# Reading an Interface: A Nanobody on an NlpE-like Protein

## The starting complex

The target was an NlpE-like protein from Roseateles, and the sequence shown may be one domain of it. The binder was a nanobody, a single antibody domain that meets its target mainly through three loops, CDR1, CDR2 and CDR3. Both chains are numbered sequentially from their first residue.

Target sequence: MRRPLLLNWALALCYSCSLLACAQAPGALAALPQIQSITLERDCFGCSRGSRLQLQSDGLLTLTLSGKARHGTVDQVSQGRLAAGDFERLCRLLQEQGFFALPERIADADLQDGAWTLITVSGPNLDKQVFRRSEQAPAALQKIEAALDELQAKLPAQPR

Starting nanobody sequence: QVQLVESGGGLVQAGGSLKVSCAASGRTSSRYRFAWFRQAPGKEREFVSGIIWVDVIYYADSVKGRFTISRDNTKNTVSLQMDSLKPEDTAVYYCAAVKDNPLNIERLEKMDYWGQGTQVTVSS

Here is the predicted structure of the unmutated complex.
């Protein structure tokens, strides 16, 4: 009785589960959540589209541009693949920058209609959001947003 | 899992004011974004106003400057203050909610939950 294909699928599932090693320290896994998805959403007053960049632990990268009727814009979706290790590096960056200790809301009291960002990090036992509407991001968010922008730039340019 | 109940509808004269409220109950969370939609007789349901948290607010052009949306997270309520009412504002007003996708706030086809509506009638 031979089951080599089932073993190969099991190993593939184990390799997909190896993205659970977004936790960088074995003894810290109970304190470090397993990350399956990272999402950056943005909108602003006068922006012709809002944007949602989603990264999944299986390497899928999706950019959704949400159209607005008053600007005459329609929805657009682009997809791509993360290079090997990119998702893990982003998870390490989140941990290094103390993302999970950030307050859920960072807003300047005197910004009423400023641009905003929302970063969502999700997994089986994890659901953390950080909303920001401020002229300056905290240094941690500046680094995280810059890393996400670099990954988004690898997607094809969007038609007008 | 989430129930939305509107209240505060009624009859008001043109130029008057009215406040409608929406109470959310059940398995709520801070992740829900809320919107008001309205439907006049013989017309399609249309977006009126939406609120993401307490301070990211969207208005339809037809109500901007006259209507004010607000949210009280401690009471799980969303309110719509309607000033300078016109006969054209006559409609059933519906509260709606969407989770996790704030960019869907104006998209009636993307709402997860709906209230049953409250009638607002503006007489000449």
């Amino acid at each position: 009785m031979r089951r080599p294909l089932l073993l190969n699928w099991a190993l593939a599932l184990c390799y997909s589960c190896s993205l659970l090693a977004c936790a960088q320290a074995p003894g810290a896994l109970a304190a470090l959540p397993q990350i399956q998805s990272i999402t950056l959403e943005r909108d602003c007053f006068g922006c012709s589209r809002g944007s949602r960049l989603q990264l999944q632990s299986d390497g899928l990268l999706t950019l959704t541009l949400s159209g607005k009727a008053r600007h005459g814009t329609v929805d657009q979706v682009s997809q791509g693949r993360l290079a090997a290790g990119d998702f893990e590096r982003l998870c390490r960056l989140l941990q290094e920058q103390g993302f999970f200790a950030l307050p859920e809301r960072i807003a300047d009291a005197d910004l009423q209609d400023g641009a905003w960002t929302l970063i969502t990090v999700s997994g089986p036992n994890l659901d953390k959001q950080v909303f920001r509407r401020s002229e300056q991001a905290p240094a941690a968010l500046q680094k995280i947003e810059a890393a996400l922008d670099e990954l988004q730039a690898k997607l094809p340019a969007q038609p007008r | 899992q989430v129930q939305l109940v509107e209240s505060g509808g009624g009859l008001v004269q043109a130029g008057g004011s009215l406040k409608v409220s929406c109470a959310a109950s059940g398995r709520t969370s801070s992740r829900y974004r809320f919107a008001w939609f309205r439907q006049a007789p013989g017309k399609e349901r249309e977006f009126v106003s939406g609120i993401i948290w307490v301070d990211v607010i969207y208005y339809a052009d037809s109500v901007k400057g006259r209507f004010t949306i607000s949210r009280d997270n401690t009471k799980n309520t969303v309110s719509l203050q309607m000033d300078s009412l016109k006969p054209e504002d006559t409609a059933v007003y519906y509260c709606a909610a969407v989770k996790d996708n704030p960019l869907n706030i104006e998209r009636l086809e993307k709402m997860d939950y709906w209230g049953q509506g409250t009638q607002v009638t503006v007489s000449s």

Structures and outcomes alike were computed, not measured: each verdict on binding is a prediction that rests on how good the modelled interface looked.

In the starting model, the nanobody lay across a largely stranded face of the target, with nearby loops at the edge. Three target residues, W116, L118 and F131, offered hydrophobic surface. Around them were acidic residues (E41, D43, D75, D127) and basic ones (R105, R133).

The binder's CDR1 contributed R31, which paired its charge with the target's D127 and also reached Q129. In CDR2, W53 and V56 rested on F131, V56 also touched W116, D55 formed salt bridges with R105 and R133, and Y58 hydrogen-bonded to D43. In CDR3, P102 lay against E41, W116 and L118. Its neighbor L103 sat among D43, G50, S51, S66 and W116, and R107 paired with D75.

Each variant below was built on the current lead, the best design up to that point, and was compared with it.

## 1. W53T/V56I

Both mutations fell in CDR2. W53 lay against the target's F131, while V56 touched W116 and F131. The variant exchanged a large aromatic residue for a small polar one and lengthened a hydrophobic side chain.

It was predicted to bind more tightly than the starting design, so T53 and I56 were carried forward. T53 now met L118, and I56 kept both of V56's partners. Elsewhere, the binder's R33 gained a salt bridge with E41, while D55 lost its salt bridge with R133 but kept the one with R105. Isoleucine's extra bulk probably suits this hydrophobic patch, but the two mutations were not separated.

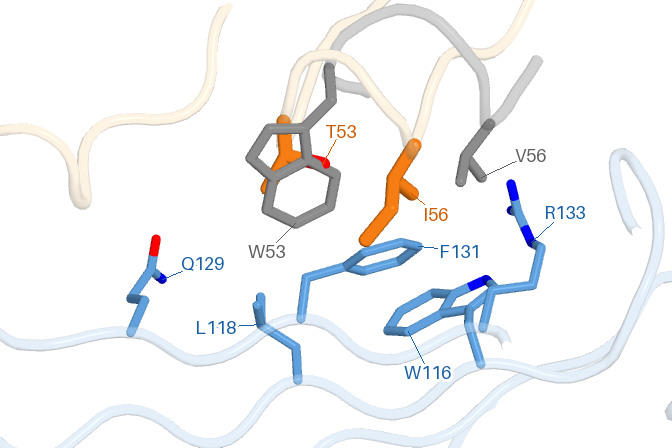
Close-up of W53T and V56I near the target's W116, L118, Q129, F131 and R133, with the old side chains in gray, the new ones in orange and the target's residues in blue. Dashes in these pictures mark polar contacts in a single prediction; only those that persist from model to model count as bonds in the text.

## 2. I56F

This variant revisited CDR2 position 56, where I56 rested on the target's W116 and F131. The mutation replaced a branched aliphatic side chain with an aromatic ring.

The variant was predicted to bind much more weakly, and I56 stayed. The model gave no trustworthy placement, so no new contacts could be read. Phenylalanine is hydrophobic too, so its larger, flat ring may have been the difficulty.

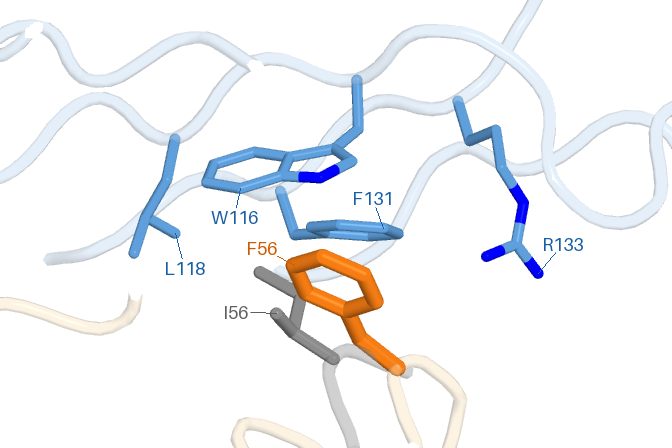
Close-up of I56F near the target's W116, L118, F131 and R133.

## 3. R33P/L103Y

R33, in CDR1, formed a salt bridge with the target's E41. L103, in CDR3, touched D43, G50 and W116, and its backbone hydrogen-bonded to S66. The variant put proline at the first position and tyrosine at the second.

The current lead survived, because this variant was predicted to bind much more weakly. Again the modelled pose was too uncertain to interpret. Proline carries no charge to pair with E41, which may have contributed, but the result cannot be divided between the two mutations.

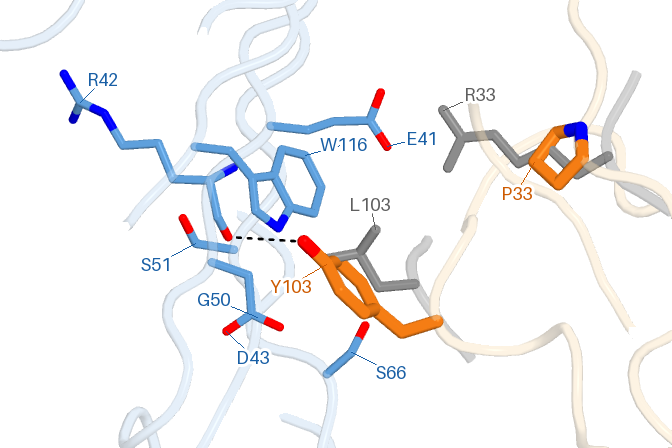
Close-up of R33P and L103Y near the target's E41, R42, D43, G50, S51, S66 and W116.

## 4. Y58F/N104E

In CDR2, Y58 made only slight contact with the target's D43 and W116. In CDR3, N104 hydrogen-bonded to D75. Y58F removed a hydroxyl group, and N104E replaced a neutral side chain with an acidic one.

The prediction was for much weaker binding, and neither mutation was kept. No reliable arrangement emerged from which to read new contacts. Placing glutamate's negative charge near the acidic D75 was a likely handicap, though the loss of tyrosine's hydroxyl could also have mattered.

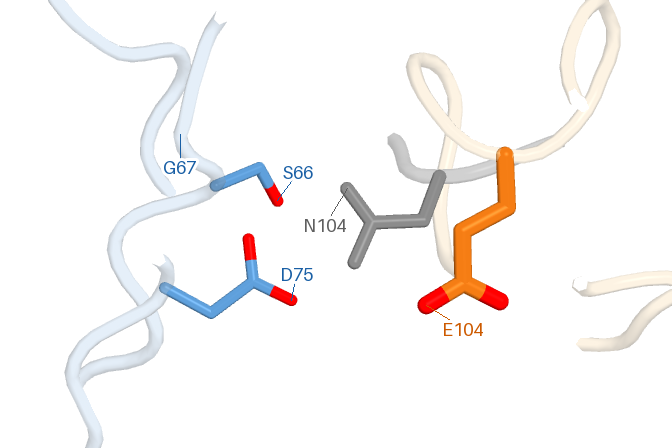
Close-up of N104E near the target's S66, G67 and D75.

## 5. E106D

E106, in CDR3, had no steady contact with the target. The mutation kept the negative charge but shortened the side chain.

The variant was predicted to bind about as tightly as the current lead, which stayed unchanged. D106 also had no steady partner, although D100 elsewhere in CDR3 gained a salt bridge with the target's R52. A conservative change at a position without contacts would be expected to matter little.

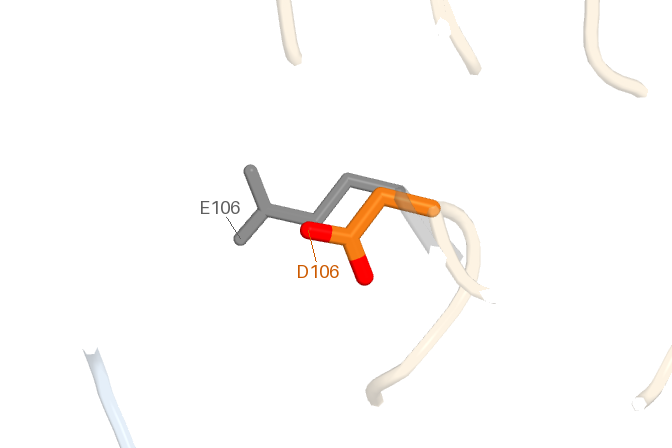
Close-up of E106D, with no target residue close enough to be drawn.

## 6. Y32F

Y32 sat in CDR1 without a steady target contact. Changing it to phenylalanine kept the aromatic ring and removed the hydroxyl.

Predicted binding was essentially unchanged, and Y32 remained in the lead. F32 had no steady contact either. The hydroxyl had no partner on the target to lose, which fits the neutral result.

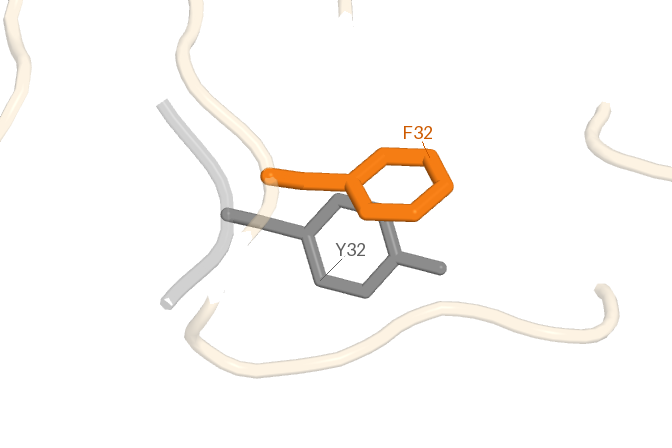
Close-up of Y32F, with no target residue close enough to be drawn.

## 7. D55L/R107Y

D55, in CDR2, formed a salt bridge with the target's R105, lay against R105 and F131, and hydrogen-bonded to R133 through its backbone. R107, in CDR3, paired with D75. Both mutations replaced a charged residue with an uncharged one.

This variant was predicted to bind much more weakly, so D55 and R107 were retained. The model did not settle on a dependable pose. Neither leucine nor tyrosine can replace the lost salt bridges, a plausible reason for the result, but the cost of each mutation remains unknown.

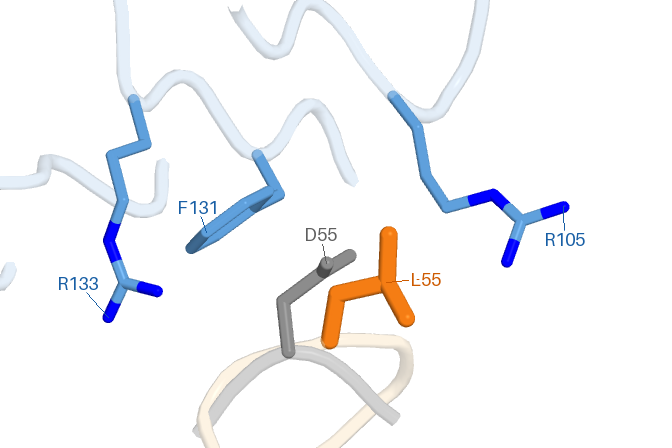
Close-up of D55L near the target's R105, F131 and R133.

## 8. I56L

I56 again lay against the target's W116 and F131. The mutation to leucine kept the same atoms in a differently branched, equally hydrophobic side chain.

The variant was predicted to bind about as tightly as the current lead, and I56 was kept. L56 touched the same two residues. Around it, the binder's R31 lost its contacts with D127, while S30 gained a backbone hydrogen bond to D127 and D100 paired with R52. The similar size and greasiness of the two side chains probably explain why the exchange was tolerated.

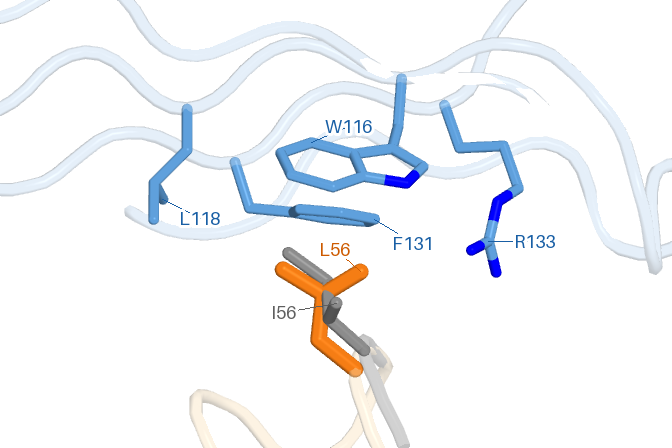
Close-up of I56L near the target's W116, L118, F131 and R133.

## 9. P102V

P102, in CDR3, now lay against the target's T64. The mutation replaced its rigid ring with valine's smaller, branched side chain.

Tighter binding was predicted, and V102 joined the current lead. Yet V102 itself had no steady target contact. I56 gained contact with L118, while R31 lost a hydrogen bond to S122 and its packing against D127. As the only mutation made, P102V can be credited with the gain, but the contacts explain it poorly.

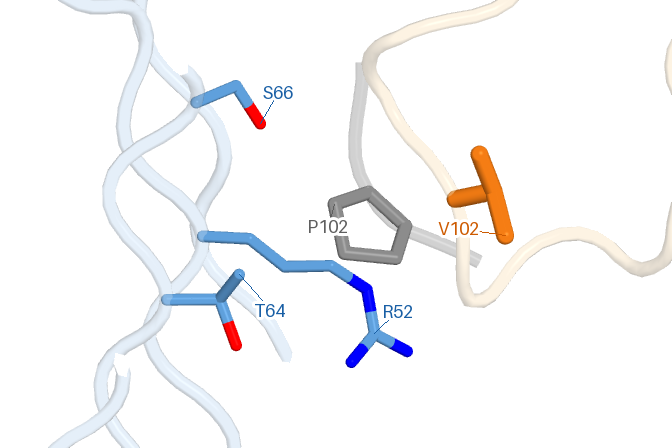
Close-up of P102V near the target's R52, T64 and S66.

## 10. D100N/N104E

Both mutations were in CDR3. D100 grazed the target's E41 and R52, and N104 lightly touched S66 and G67. D100N removed a negative charge, while N104E introduced one.

The variant was predicted to bind much more weakly, and the current lead stood. E104 did hydrogen-bond to S66 and rest against it, but it also lay close to the acidic D75. The whole pose shifted, and the binder's K110 lost its salt bridge with D75. Repulsion between like charges probably contributed, although D100N was not tested separately.

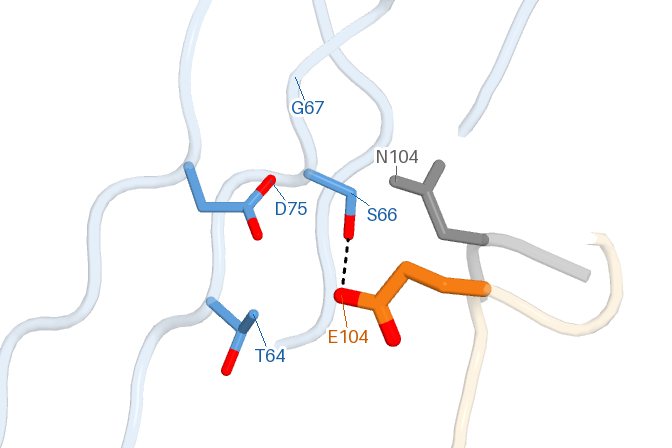
Close-up of N104E near the target's T64, S66, G67 and D75.

## 11. I57T/M111L

I57 sat in CDR2 and M111 late in CDR3. Neither had a steady target contact. The first mutation replaced a hydrophobic side chain with a smaller polar one, and the second exchanged one hydrophobic residue for another.

The pair was predicted to bind more tightly, so T57 and L111 entered the current lead. Neither new residue touched the target steadily. The noted change was elsewhere, where N104 came to rest against S66. That single contact does not establish why the variant did better, or which mutation was responsible.

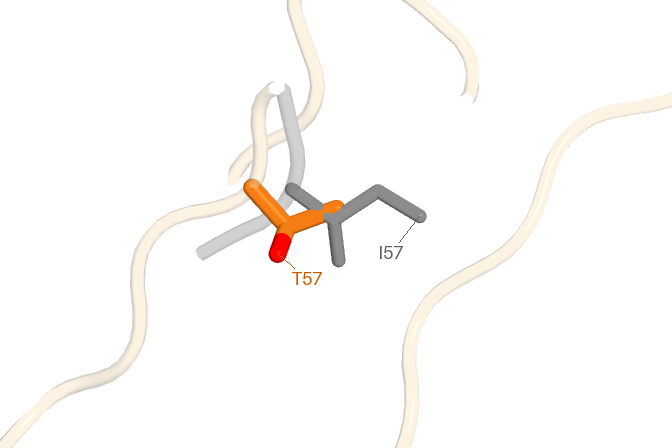
Close-up of I57T, with no target residue close enough to be drawn.

## 12. D55E/K99R

In CDR2, D55 still paired with the target's R105, touched F131 and hydrogen-bonded to R133 through its backbone. K99, in CDR3, had no steady contact. Each mutation preserved charge while changing the side chain's size or shape.

Despite that, the variant was predicted to bind much more weakly, and both original residues stayed. E55 kept the salt bridge with R105 and the contact with F131, but the backbone hydrogen bond to R133 disappeared. R99 remained without a partner. Glutamate's extra length may have disturbed the close fit at position 55, but K99R cannot be ruled out as a contributor.

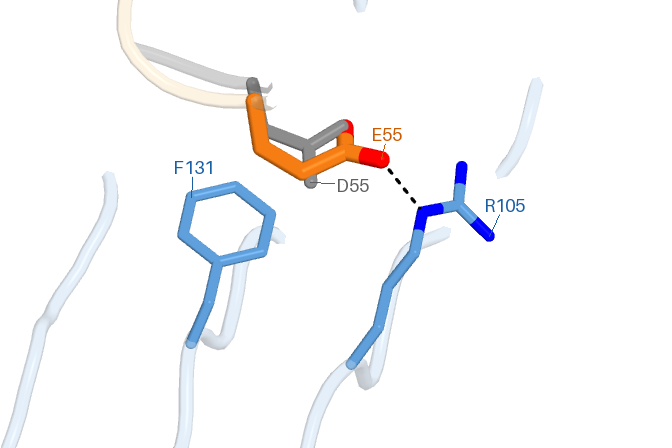
Close-up of D55E near the target's R105 and F131.

## 13. R31Y

R31, in CDR1, formed a salt bridge with the target's D127 and lay along Q129. The mutation replaced its long, positively charged side chain with a neutral aromatic one.

Much weaker binding was predicted, so R31 was retained. Y31 touched T120, D127, K128 and Q129, and hydrogen-bonded to the backbone of the last three. Those additions did not rescue the variant, which also lost the hydrogen bond from Y58 to D43 and N104's contact with S66. Loss of positive charge beside D127 is a reasonable suspect but not a full explanation, since I56L had lost the same salt bridge without a predicted penalty.

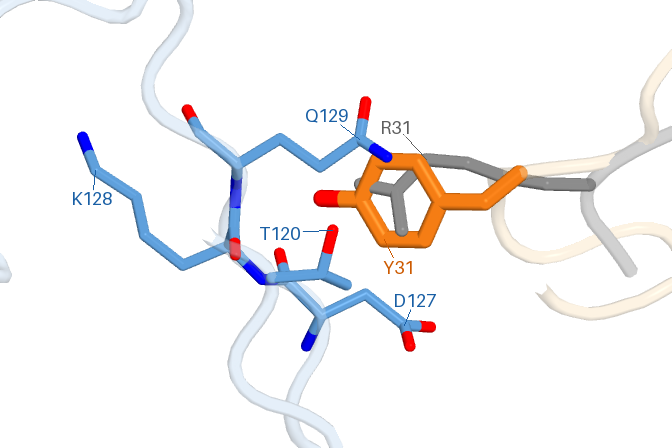
Close-up of R31Y near the target's T120, D127, K128 and Q129.

## 14. N101T/L103I

Both positions were in CDR3. N101 only brushed the target's R52, while L103 lay against G50, S51 and W116. The variant introduced threonine and isoleucine, both branched close to the backbone.

It was predicted to bind much more weakly, leaving the current lead in place. T101 still only brushed R52, but I103 moved to R52, T64 and S66, giving up all three of leucine's partners. N104 also lost its contact with S66. Leucine and isoleucine are equally hydrophobic in broad terms, so shape may matter at position 103, with the caveat that N101T was present too.

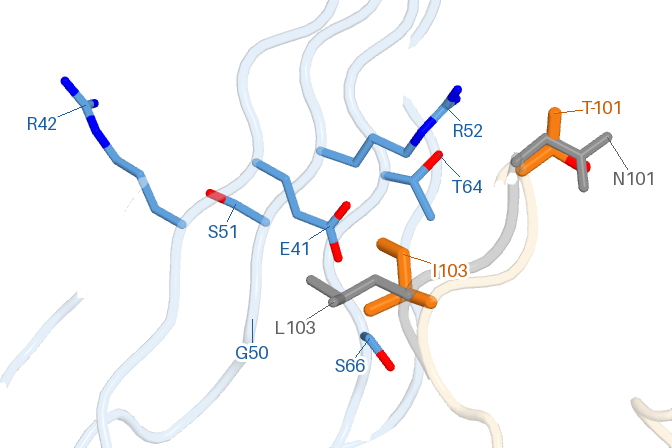
Close-up of N101T and L103I near the target's E41, R42, G50, S51, R52, T64 and S66.

## 15. L103Y

This variant changed L103 alone. The leucine rested against the target's G50, S51 and W116, and the mutation put a larger, aromatic side chain with a hydroxyl group in its place.

The variant was predicted to bind much more weakly, and L103 stayed. Y103 made only faint contact with T64 and V77, away from leucine's former partners. Tyrosine was probably too large for the space leucine had filled. Here the result belongs to this mutation alone.

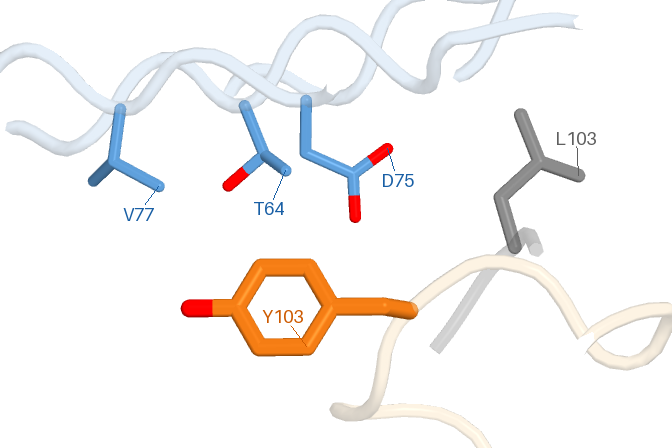
Close-up of L103Y near the target's T64, D75 and V77, with the old binder laid onto the new pose.

## 16. E106D

The same mutation was tried again in a changed setting. E106 now hydrogen-bonded to the backbone of the target's A69, so the shorter aspartate had a contact to lose.

Even so, predicted binding was about the same, and E106 remained. D106 only skimmed G67, K68 and A69, and L103 lost its contact with S51. Aspartate's shorter reach may explain the lost hydrogen bond, which evidently carried little weight in the prediction.

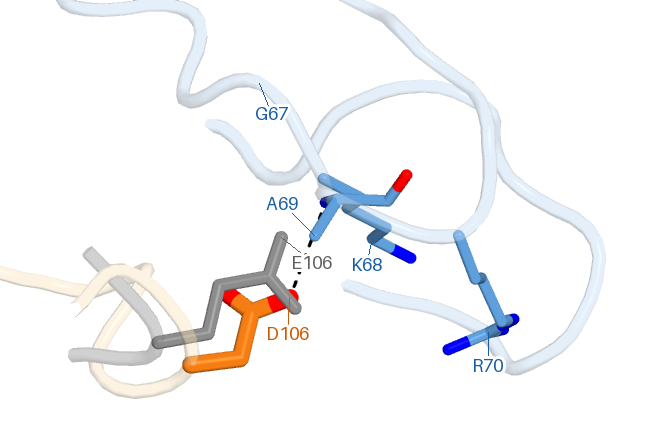
Close-up of E106D near the target's G67, K68, A69 and R70.

## 17. D100F/N101L

D100 and N101, neighbors in CDR3, each made slight contact with the target's R52. The mutations replaced an acidic and a polar residue with two hydrophobic ones.

The variant was predicted to bind much more weakly, and neither mutation was adopted. F100 made light contact with R52, T120 and Q129, while L101 formed a backbone hydrogen bond to R52. In exchange, Y58 lost its hydrogen bond to D43, and L103 lost contact with G50 and S51. Hydrophobic side chains may suit this polar, charged neighborhood poorly, but the pair cannot be separated.

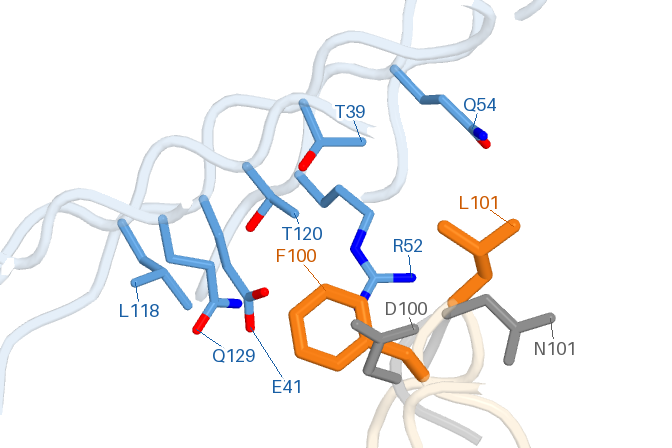
Close-up of D100F and N101L near the target's T39, E41, R52, Q54, L118, T120 and Q129.

## 18. T53W/Y58K

Both mutations were in CDR2. T53 rested against the target's L118, and Y58 hydrogen-bonded to D43. The variant restored the starting tryptophan at position 53 and placed a positively charged lysine at position 58.

It was predicted to bind much more weakly, so T53 and Y58 were retained. The pose shifted, leaving W53 and K58 without steady contacts. Salt bridges from the binder's D61 to R70 and from K110 to D75 were also lost. Tryptophan's bulk may have been hard to accommodate, but the mutations were not tested apart.

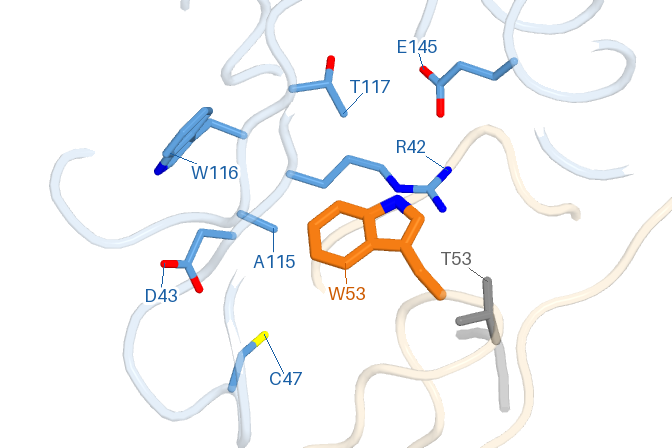
Close-up of T53W near the target's R42, D43, C47, A115, W116, T117 and E145, with the old binder laid onto the new pose.

## The final design

The overall best was the lead established by I57T/M111L. It carried W53T, V56I, I57T, P102V and M111L, and was predicted to bind far more tightly than the starting design.

Final nanobody sequence: QVQLVESGGGLVQAGGSLKVSCAASGRTSSRYRFAWFRQAPGKEREFVSGIITVDITYYADSVKGRFTISRDNTKNTVSLQMDSLKPEDTAVYYCAAVKDNVLNIERLEKLDYWGQGTQVTVSS

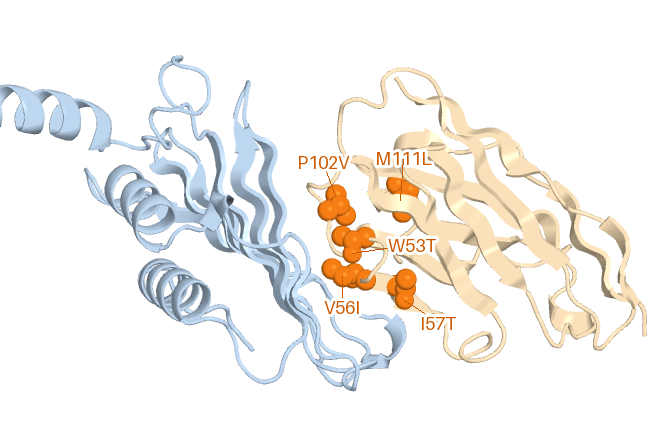
The whole final complex, with the target in pale blue, the binder in pale orange and the side chains that differ from the start shown as orange spheres.

## What this target wants from a binder

The predictions favor a hydrophobic center ringed by matched charges. At the center, position 56 wants a mid-sized aliphatic side chain against the target's W116, L118 and F131: isoleucine and leucine served about equally, while phenylalanine did not. Position 103 favors leucine beside G50, S51 and W116. Tyrosine failed there alone, and isoleucine failed in company with N101T.

Around that center, R31 faces D127, R33 faces E41 and D55 faces R105. Keeping R31 has the clearest support, since its replacement was tested alone. Aspartate at 55 looks preferable to leucine or glutamate, but both came with a second mutation. The case for R33 is equally confounded, and the pairings of D61 with R70 and K110 with D75 were never tested directly.

Polar contacts complete the edge. Y58 reaches D43, and N104 reaches S66, G67 and D75. Glutamate at 104 is best avoided near acidic D75, a caution drawn from two paired variants. Small, polar threonine seems to suit position 53 better than tryptophan, though each comparison included another mutation.

Y32 and E106 tolerated conservative changes. Valine at 102 helped without touching the target, and T57 and L111 helped as a pair, also without direct contact. The wider lesson is to protect the central fit and the charge pattern, and not to judge a mutation by its new contacts alone: R31Y gained several and was still predicted to bind much more weakly.